The target is a NirD/YgiW/YdeI family stress tolerance protein from a Myxococcales bacterium.

Target sequence (residues cited without a prefix): MLKITGTVRKTDLEGGSYTFVTDQGVTYQLDGGGSDLLKDGVRAEIAGAIAEGKMGIAMMGDIFEVKSYKII

Starting antibody Fv (heavy chain H: and light chain L:, each numbered sequentially): VH: QVQLLQSGAELVRPGASVTLSCKASGYYFTVYPVHWVKQTPVRGLDWIGAFKPSRDESASNQKVKGRAILTADKSSSTAYMELRSLTSEDSAVYYCTRLHFHLILNVWGTGTTVTVSS VL: DVLMTQTPLSLPVSLGGQASISCRSSQSLLHDNGKTYLEWYLQKPGQSPKLLIYKVSNRFSGVPDRFSGSGSGTDFTLKISRVETEDLGVYYCFQALELPFTFGGGTKLEIK

Co-folded model of the target and the binder:
Amino acid sequence: MLKITGTVRKTDLEGGSYTFVTDQGVTYQLDGGGSDLLKDGVRAEIAGAIAEGKMGIAMMGDIFEVKSYKII
Amino acid sequence: QVQLLQSGAELVRPGASVTLSCKASGYYFTVYPVHWVKQTPVRGLDWIGAFKPSRDESASNQKVKGRAILTADKSSSTAYMELRSLTSEDSAVYYCTRLHFHLILNVWGTGTTVTVSS
Amino acid sequence: DVLMTQTPLSLPVSLGGQASISCRSSQSLLHDNGKTYLEWYLQKPGQSPKLLIYKVSNRFSGVPDRFSGSGSGTDFTLKISRVETEDLGVYYCFQALELPFTFGGGTKLEIK
């Protein structure tokens, strides 16, 4: 269970695509999270796992699977 | 709107190289990998490879045996695929696409026809 | 490589009828995260492929509910109820679990 802190960013003009930019500058695509998390500019601590294992998932992007979160 | 605009048709000779381009607009180019897919009437759709701008990394299908060089220019939001040592088996339509993974937009380019003839 | 086998290769159907397309993978498409990375695409004549179904059974935005996906492990099915002329084209299954990503050989849906 990995915990990271950062800011949610909306990444497209037409869709509901959101990323999480960590305080260290690493960007993940978010898989999961509620509507209170998935808003541009939200700061949060998110807990979960980086989507790893078979290499195919990594070639879809850098993805964080959200299990829980706390808005700060 | 999200678009992938592909370069025009190519007519090339066996043994030559070709570079296909795919210009993205309407989304953050560096967050999402660009994938390349080949289509022929006989084989249908074949995944060729992808370039991941966030890591400057690529992966390609072994069936292209290192002949495909996948790159991007982040400043112009353009992905490139160079195919070297062309044979008639490389005659195909080549698509670039941002493949869907999580409820994110799925978008495909209109395709570039490559014809390899002697 | 994960082999994706589609049947039938050609599927004639009456307007308003039902179509069923099978896809079998040479290994399980279930990831350790509990999700199954199986997709369905439709390529209409003269167009680029378009996503219909992701993760086995989820319809992509704008896809009518007469399209339904099912299956698990290595066996998957796309069903189309009340087939319309706009449904004509070639259907492909696709696995996005492991490199190289692979498509099935395609199923051409035709009107009788």

All structures and binding outcomes here are computed predictions, not experimental measurements.

H:V31A+L:L99G is predicted to weaken binding relative to the starting design, the initial parent. In the parent, H:V31 rests on T19 and L:L99 on M55 and G56. Both mutations remove nonpolar surface, a plausible cost, but the variant cannot be placed reliably on the target.

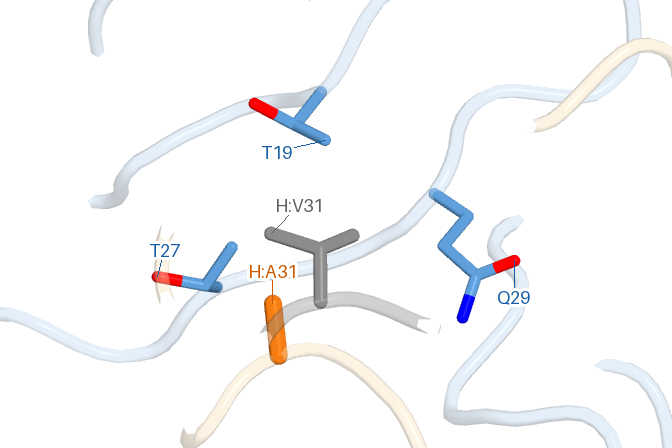
H:V31A near target T19, T27 and Q29, with the old side chain gray, the new one orange and target residues blue. Only one of the repeated predictions is pictured each time, with dashes for its possible hydrogen bonds; the text goes by what most predictions agree on, which may be fewer bonds.

H:Y28T+H:I104K outperforms in silico and becomes the parent. The smaller H:T28 keeps tyrosine's packing and backbone hydrogen bond with T11, so this CDR-H1 site appears not to need a ring. Neither residue at H:104 holds a steady contact, while H:V31 gains packing against Q29. Which mutation helps is unresolved.

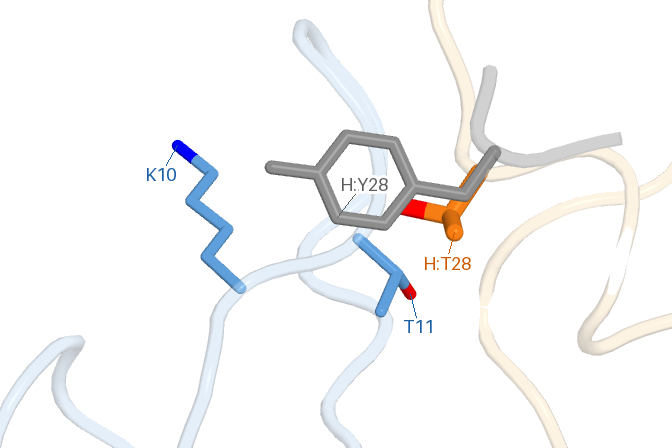
H:Y28T beside target K10 and T11.

H:P33W+L:A96H is strongly disfavored by the calculation. H:P33 fits against M59, M60 and G61, and L:A96 grazes G56 and M60. No dependable pose emerges, possibly because the larger side chains crowd the target's methionine-rich helix.

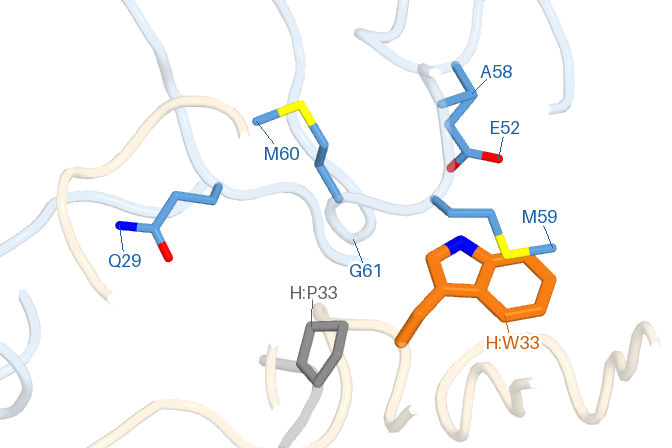
H:P33W with target A58 to G61 and nearby residues.

H:H100F+H:L103G is predicted to be advantageous and is carried forward. In CDR-H3, H:F100 only brushes M60, as histidine did. H:G103 trades leucine's marginal contacts with S17, Q29 and L30 for one with G16. Glycine may let the loop settle more easily, but the contacts do not explain the gain.

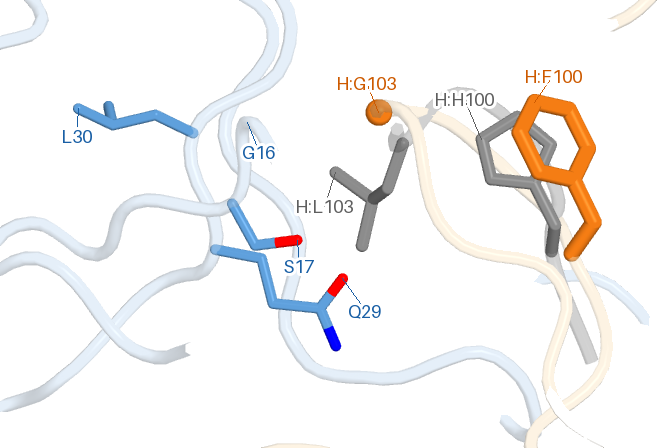
H:L103G and H:H100F near target G16, S17, Q29 and L30.

H:K52M+H:E57V is predicted to weaken binding sharply. H:K52 in CDR-H2 forms a salt bridge with D62, hydrogen bonds to the A58 backbone and lies against M59 and G61, whereas H:E57 has no stable contact. The variant's placement is uncertain, but methionine lacks the charged amine behind both polar interactions.

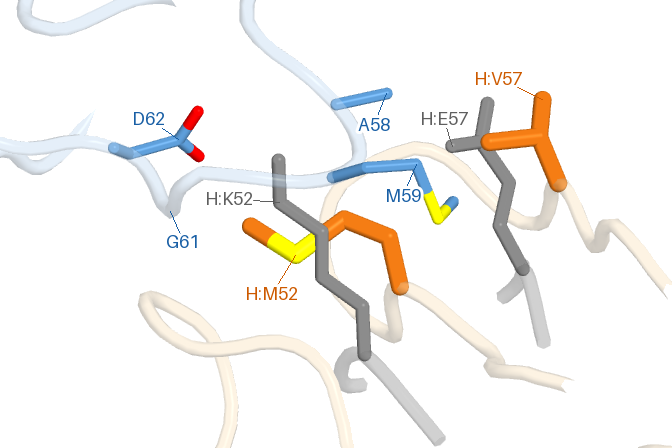
H:K52M and H:E57V with target A58, M59, G61 and D62.

H:Y27L+H:F101R underperforms by a wide margin in silico. The parent sets H:Y27 against D12 and H:F101 against I57, M60 and I63. Arginine would bring a charge into that hydrophobic patch and leucine removes a ring, although without a reliable pose neither effect is established.

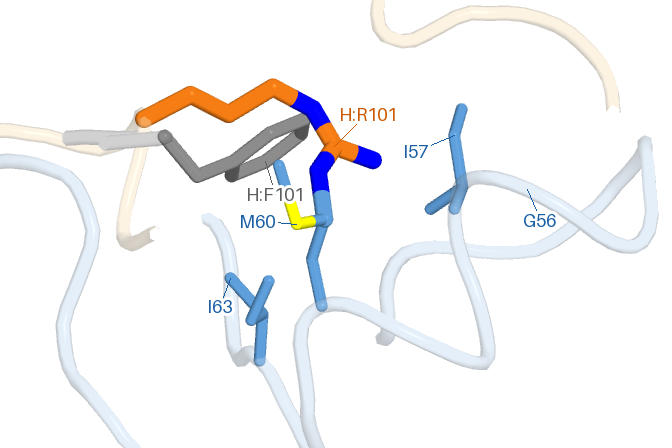
H:F101R facing target G56, I57, M60 and I63.

H:Y27V+H:V31T is predicted to be highly damaging. Valine offers D12 less surface than H:Y27, and threonine puts a hydroxyl where H:V31 meets T19 and Q29. Either could loosen CDR-H1, but no trustworthy complex is obtained.

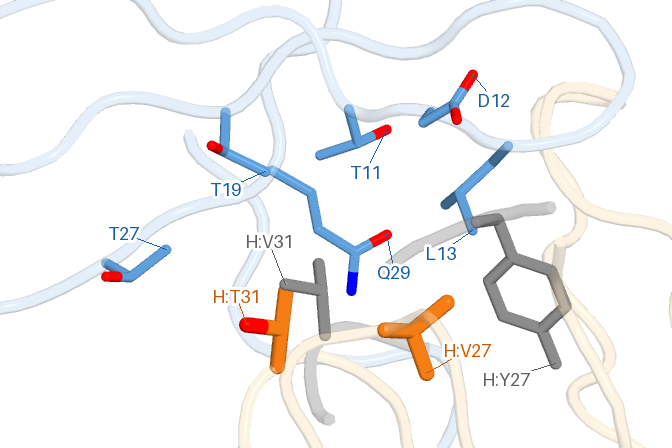
H:V31T and H:Y27V near target T11 to L13, T19, T27 and Q29.

H:T28Y+H:K104I, which restores two starting residues, is heavily disfavored by the calculation. In the current parent, H:T28 hydrogen bonds to the T11 backbone and H:K104 lies against G16. Tyrosine now only skims R9 to T11, and isoleucine has no steady partner. H:Y27 also leaves D12 and H:R98 loses its bond to S17, which new contacts elsewhere apparently fail to offset.

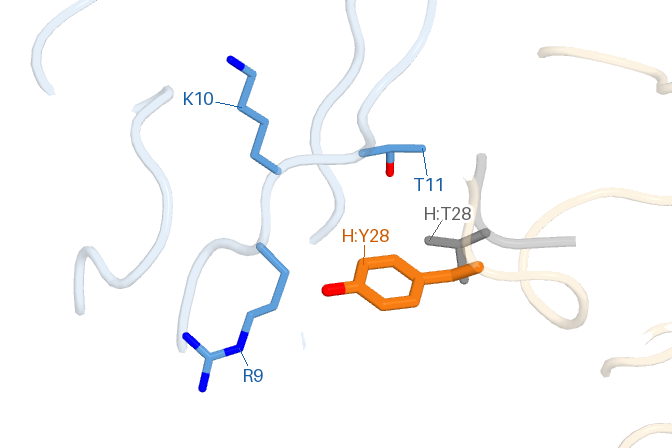
H:T28Y beside target R9, K10 and T11.

H:P33V+H:K52Q is predicted to weaken binding greatly. H:V33 keeps M59 but gives up proline's contacts with M60 and G61. Neutral H:Q52 loses the D62 salt bridge and the A58 hydrogen bond. H:F101 and L:F101 also lose packing on I57 and M60, respectively, suggesting a looser hold on the whole helix.

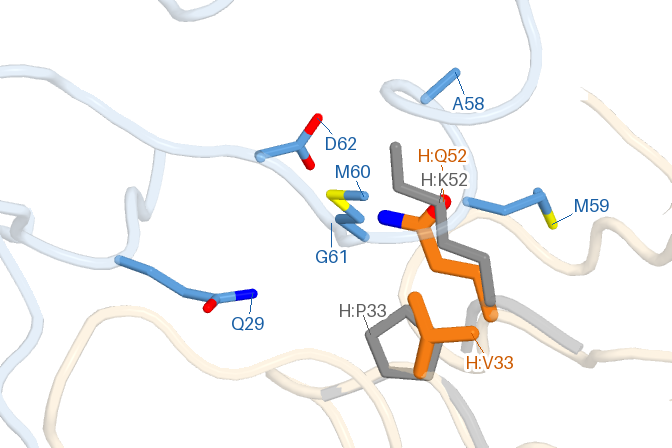
H:K52Q and H:P33V with target Q29 and A58 to D62.

H:A59L+H:L105N substantially underperforms in silico. H:L59 meets M59 as alanine did, while H:N105 replaces leucine's packing on D12 with hydrogen bonds to D12 and S17. H:R98 exchanges its S17 bond for a salt bridge with D12, and H:T28 loses packing on T11. The new polar bonds may not repay the cost of displacing water.

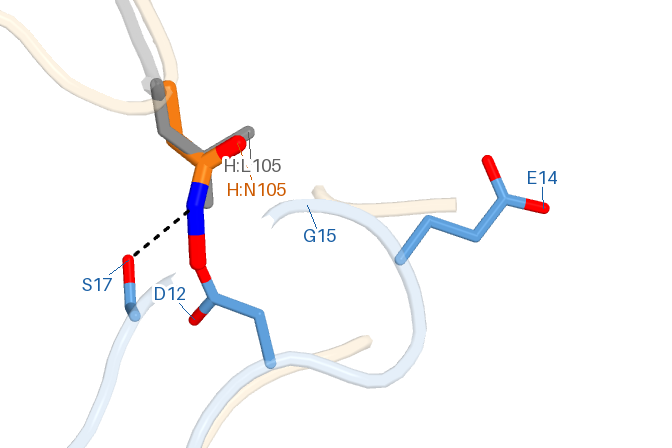
H:L105N near target D12, E14, G15 and S17.

H:P33A+H:K52T is predicted to be severely damaging. Alanine has less surface than proline to offer M59 to G61, and threonine is short and uncharged where lysine reached D62. These losses are inferred, since the pose is unresolved.

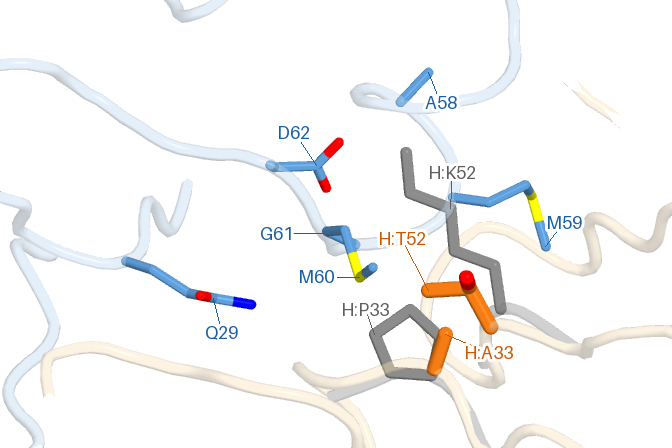
H:K52T and H:P33A, laid onto the parent's pose, with target Q29 and A58 to D62.

The calculation strongly disfavors H:F51L+H:K52L. H:F51 has only a glancing contact with M59, while leucine at H:52 cannot reproduce lysine's bonds to A58 and D62. The lysine is the likelier loss, though the variant has no reliable placement.

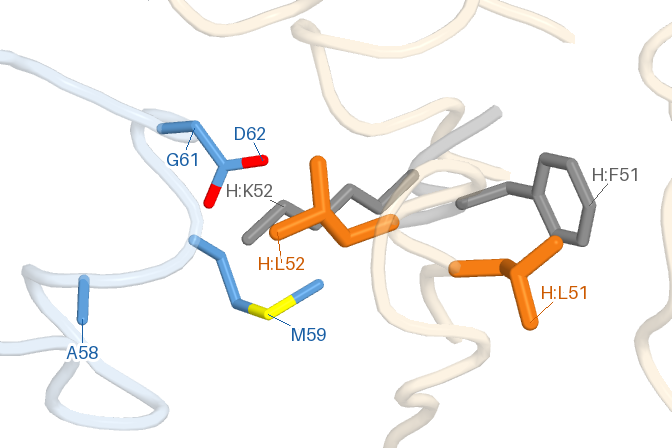
H:K52L and H:F51L near target A58, M59, G61 and D62.

H:G26D+H:L99I is predicted to weaken binding considerably. H:I99 retains leucine's contact with M60, but H:D26 loses glycine's backbone hydrogen bond with L13. The antibody shifts, and H:T28 loses its backbone pairing with T11. Aspartate may distort a turn that suits glycine, or be repelled by the acidic D12 and E14.

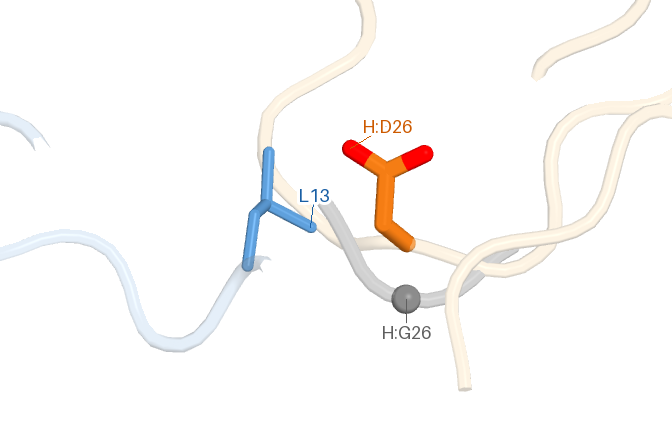
H:G26D beside target L13, with the old binder laid onto the new pose.

H:T28S+L:N33K underperforms in silico. H:S28 keeps the backbone pairing and packing with T11 but lacks threonine's additional hydrogen bond. L:N33 was at the fringe of I57 and E65, and lysine finds no lasting partner despite the nearby acid. Either small loss could contribute.

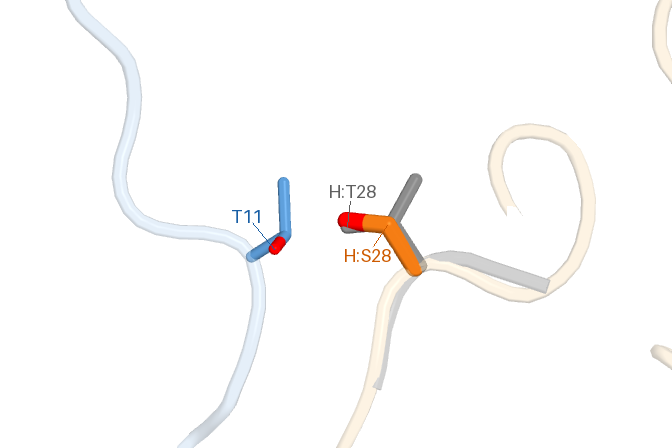
H:T28S beside target T11.

H:S58A+L:L97W is predicted to strengthen binding and becomes the parent. H:A58 lightly touches M59, where serine had no steady contact. In CDR-L3, L:L97 only grazed G56 and I57, whereas L:W97 lies against K54. An indole ring suits lysine's long aliphatic chain and may explain the gain, although neither mutation is tested alone.

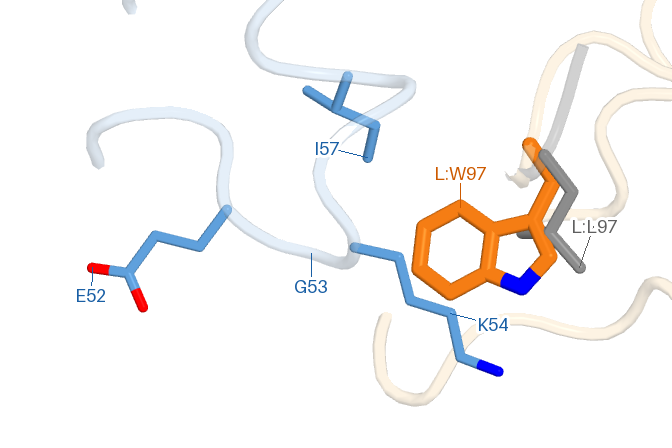
L:L97W near target E52, G53, K54 and I57.

H:S54N+H:G103P is predicted to be very damaging. H:N54 turns a marginal contact with D62 into a hydrogen bond, but H:P103 loses glycine's light touch on G16. The H:G26 bond to L13 and the packing of H:V2 on E14 and H:H35 on M59 also disappear. Proline may restrict CDR-H3 enough to disturb the wider fit.

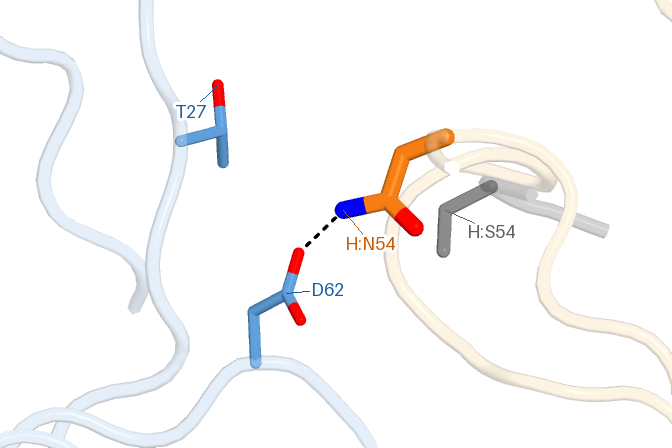
H:S54N with target T27 and D62.

H:F51I+H:K52R underperforms markedly in silico. Arginine preserves lysine's bonds to D62 and A58, while H:I51 loses a faint contact with M59. In CDR-H3, H:L99 leaves M60, H:H102 loses its bond to the L30 backbone and H:K104 leaves G16. Either mutation might displace the loop indirectly, so retaining the charge does not guarantee the fit.

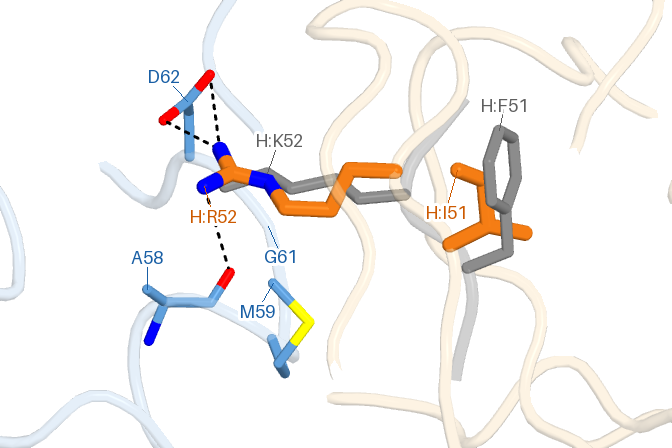
H:K52R and H:F51I with target A58, M59, G61 and D62.

The best design carries H:Y28T+H:S58A+H:H100F+H:L103G+H:I104K+L:L97W. It far outperforms the start in silico, and its interface is modelled with moderate confidence.

Best design: VH: QVQLLQSGAELVRPGASVTLSCKASGYTFTVYPVHWVKQTPVRGLDWIGAFKPSRDEAASNQKVKGRAILTADKSSSTAYMELRSLTSEDSAVYYCTRLFFHGKLNVWGTGTTVTVSS VL: DVLMTQTPLSLPVSLGGQASISCRSSQSLLHDNGKTYLEWYLQKPGQSPKLLIYKVSNRFSGVPDRFSGSGSGTDFTLKISRVETEDLGVYYCFQAWELPFTFGGGTKLEIK

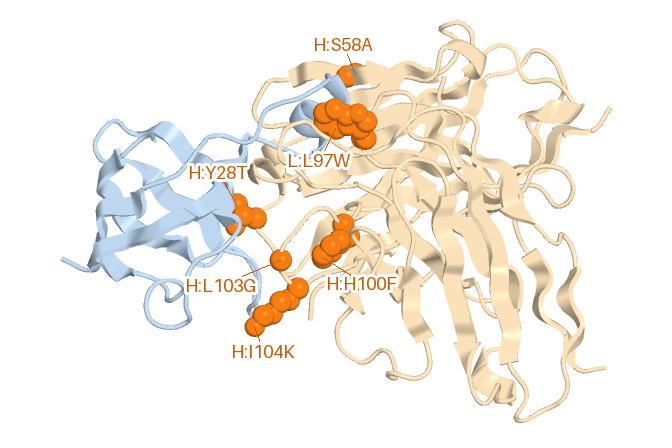
The whole final complex, with the target pale blue, the binder pale orange and side chains that differ from the start as orange spheres.

The predictions favor a close, largely nonpolar fit around the target's M55 to M60 helix. Compact H:P33, H:A50 and H:A59 meet M59, with H:H35 bonding to its backbone, while H:L99, H:F101, L:Y37, L:L99 and L:F101 cover the rest. Positive charges at H:K52 and H:R55 pair with D62, L:K35 pairs with E65, and aromatic L:W97 and acidic L:E98 engage K54. Along T11 to L13, the preferred arrangement is backbone pairing through H:G26 and a small hydroxyl-bearing H:T28, supported by aromatic H:Y27 and H:Y32. Nonpolar H:V31 and H:L105 rest on T19 and D12, and flexible H:G103 and H:K104 sit near G16.

Because mutations come in pairs, these preferences remain inferences. The calculations argue against replacing H:K52, even with arginine, or changing H:P33 or H:Y27. They also discourage charge at H:26 or H:101, proline at H:103, and giving up nonpolar packing for extra hydrogen bonds.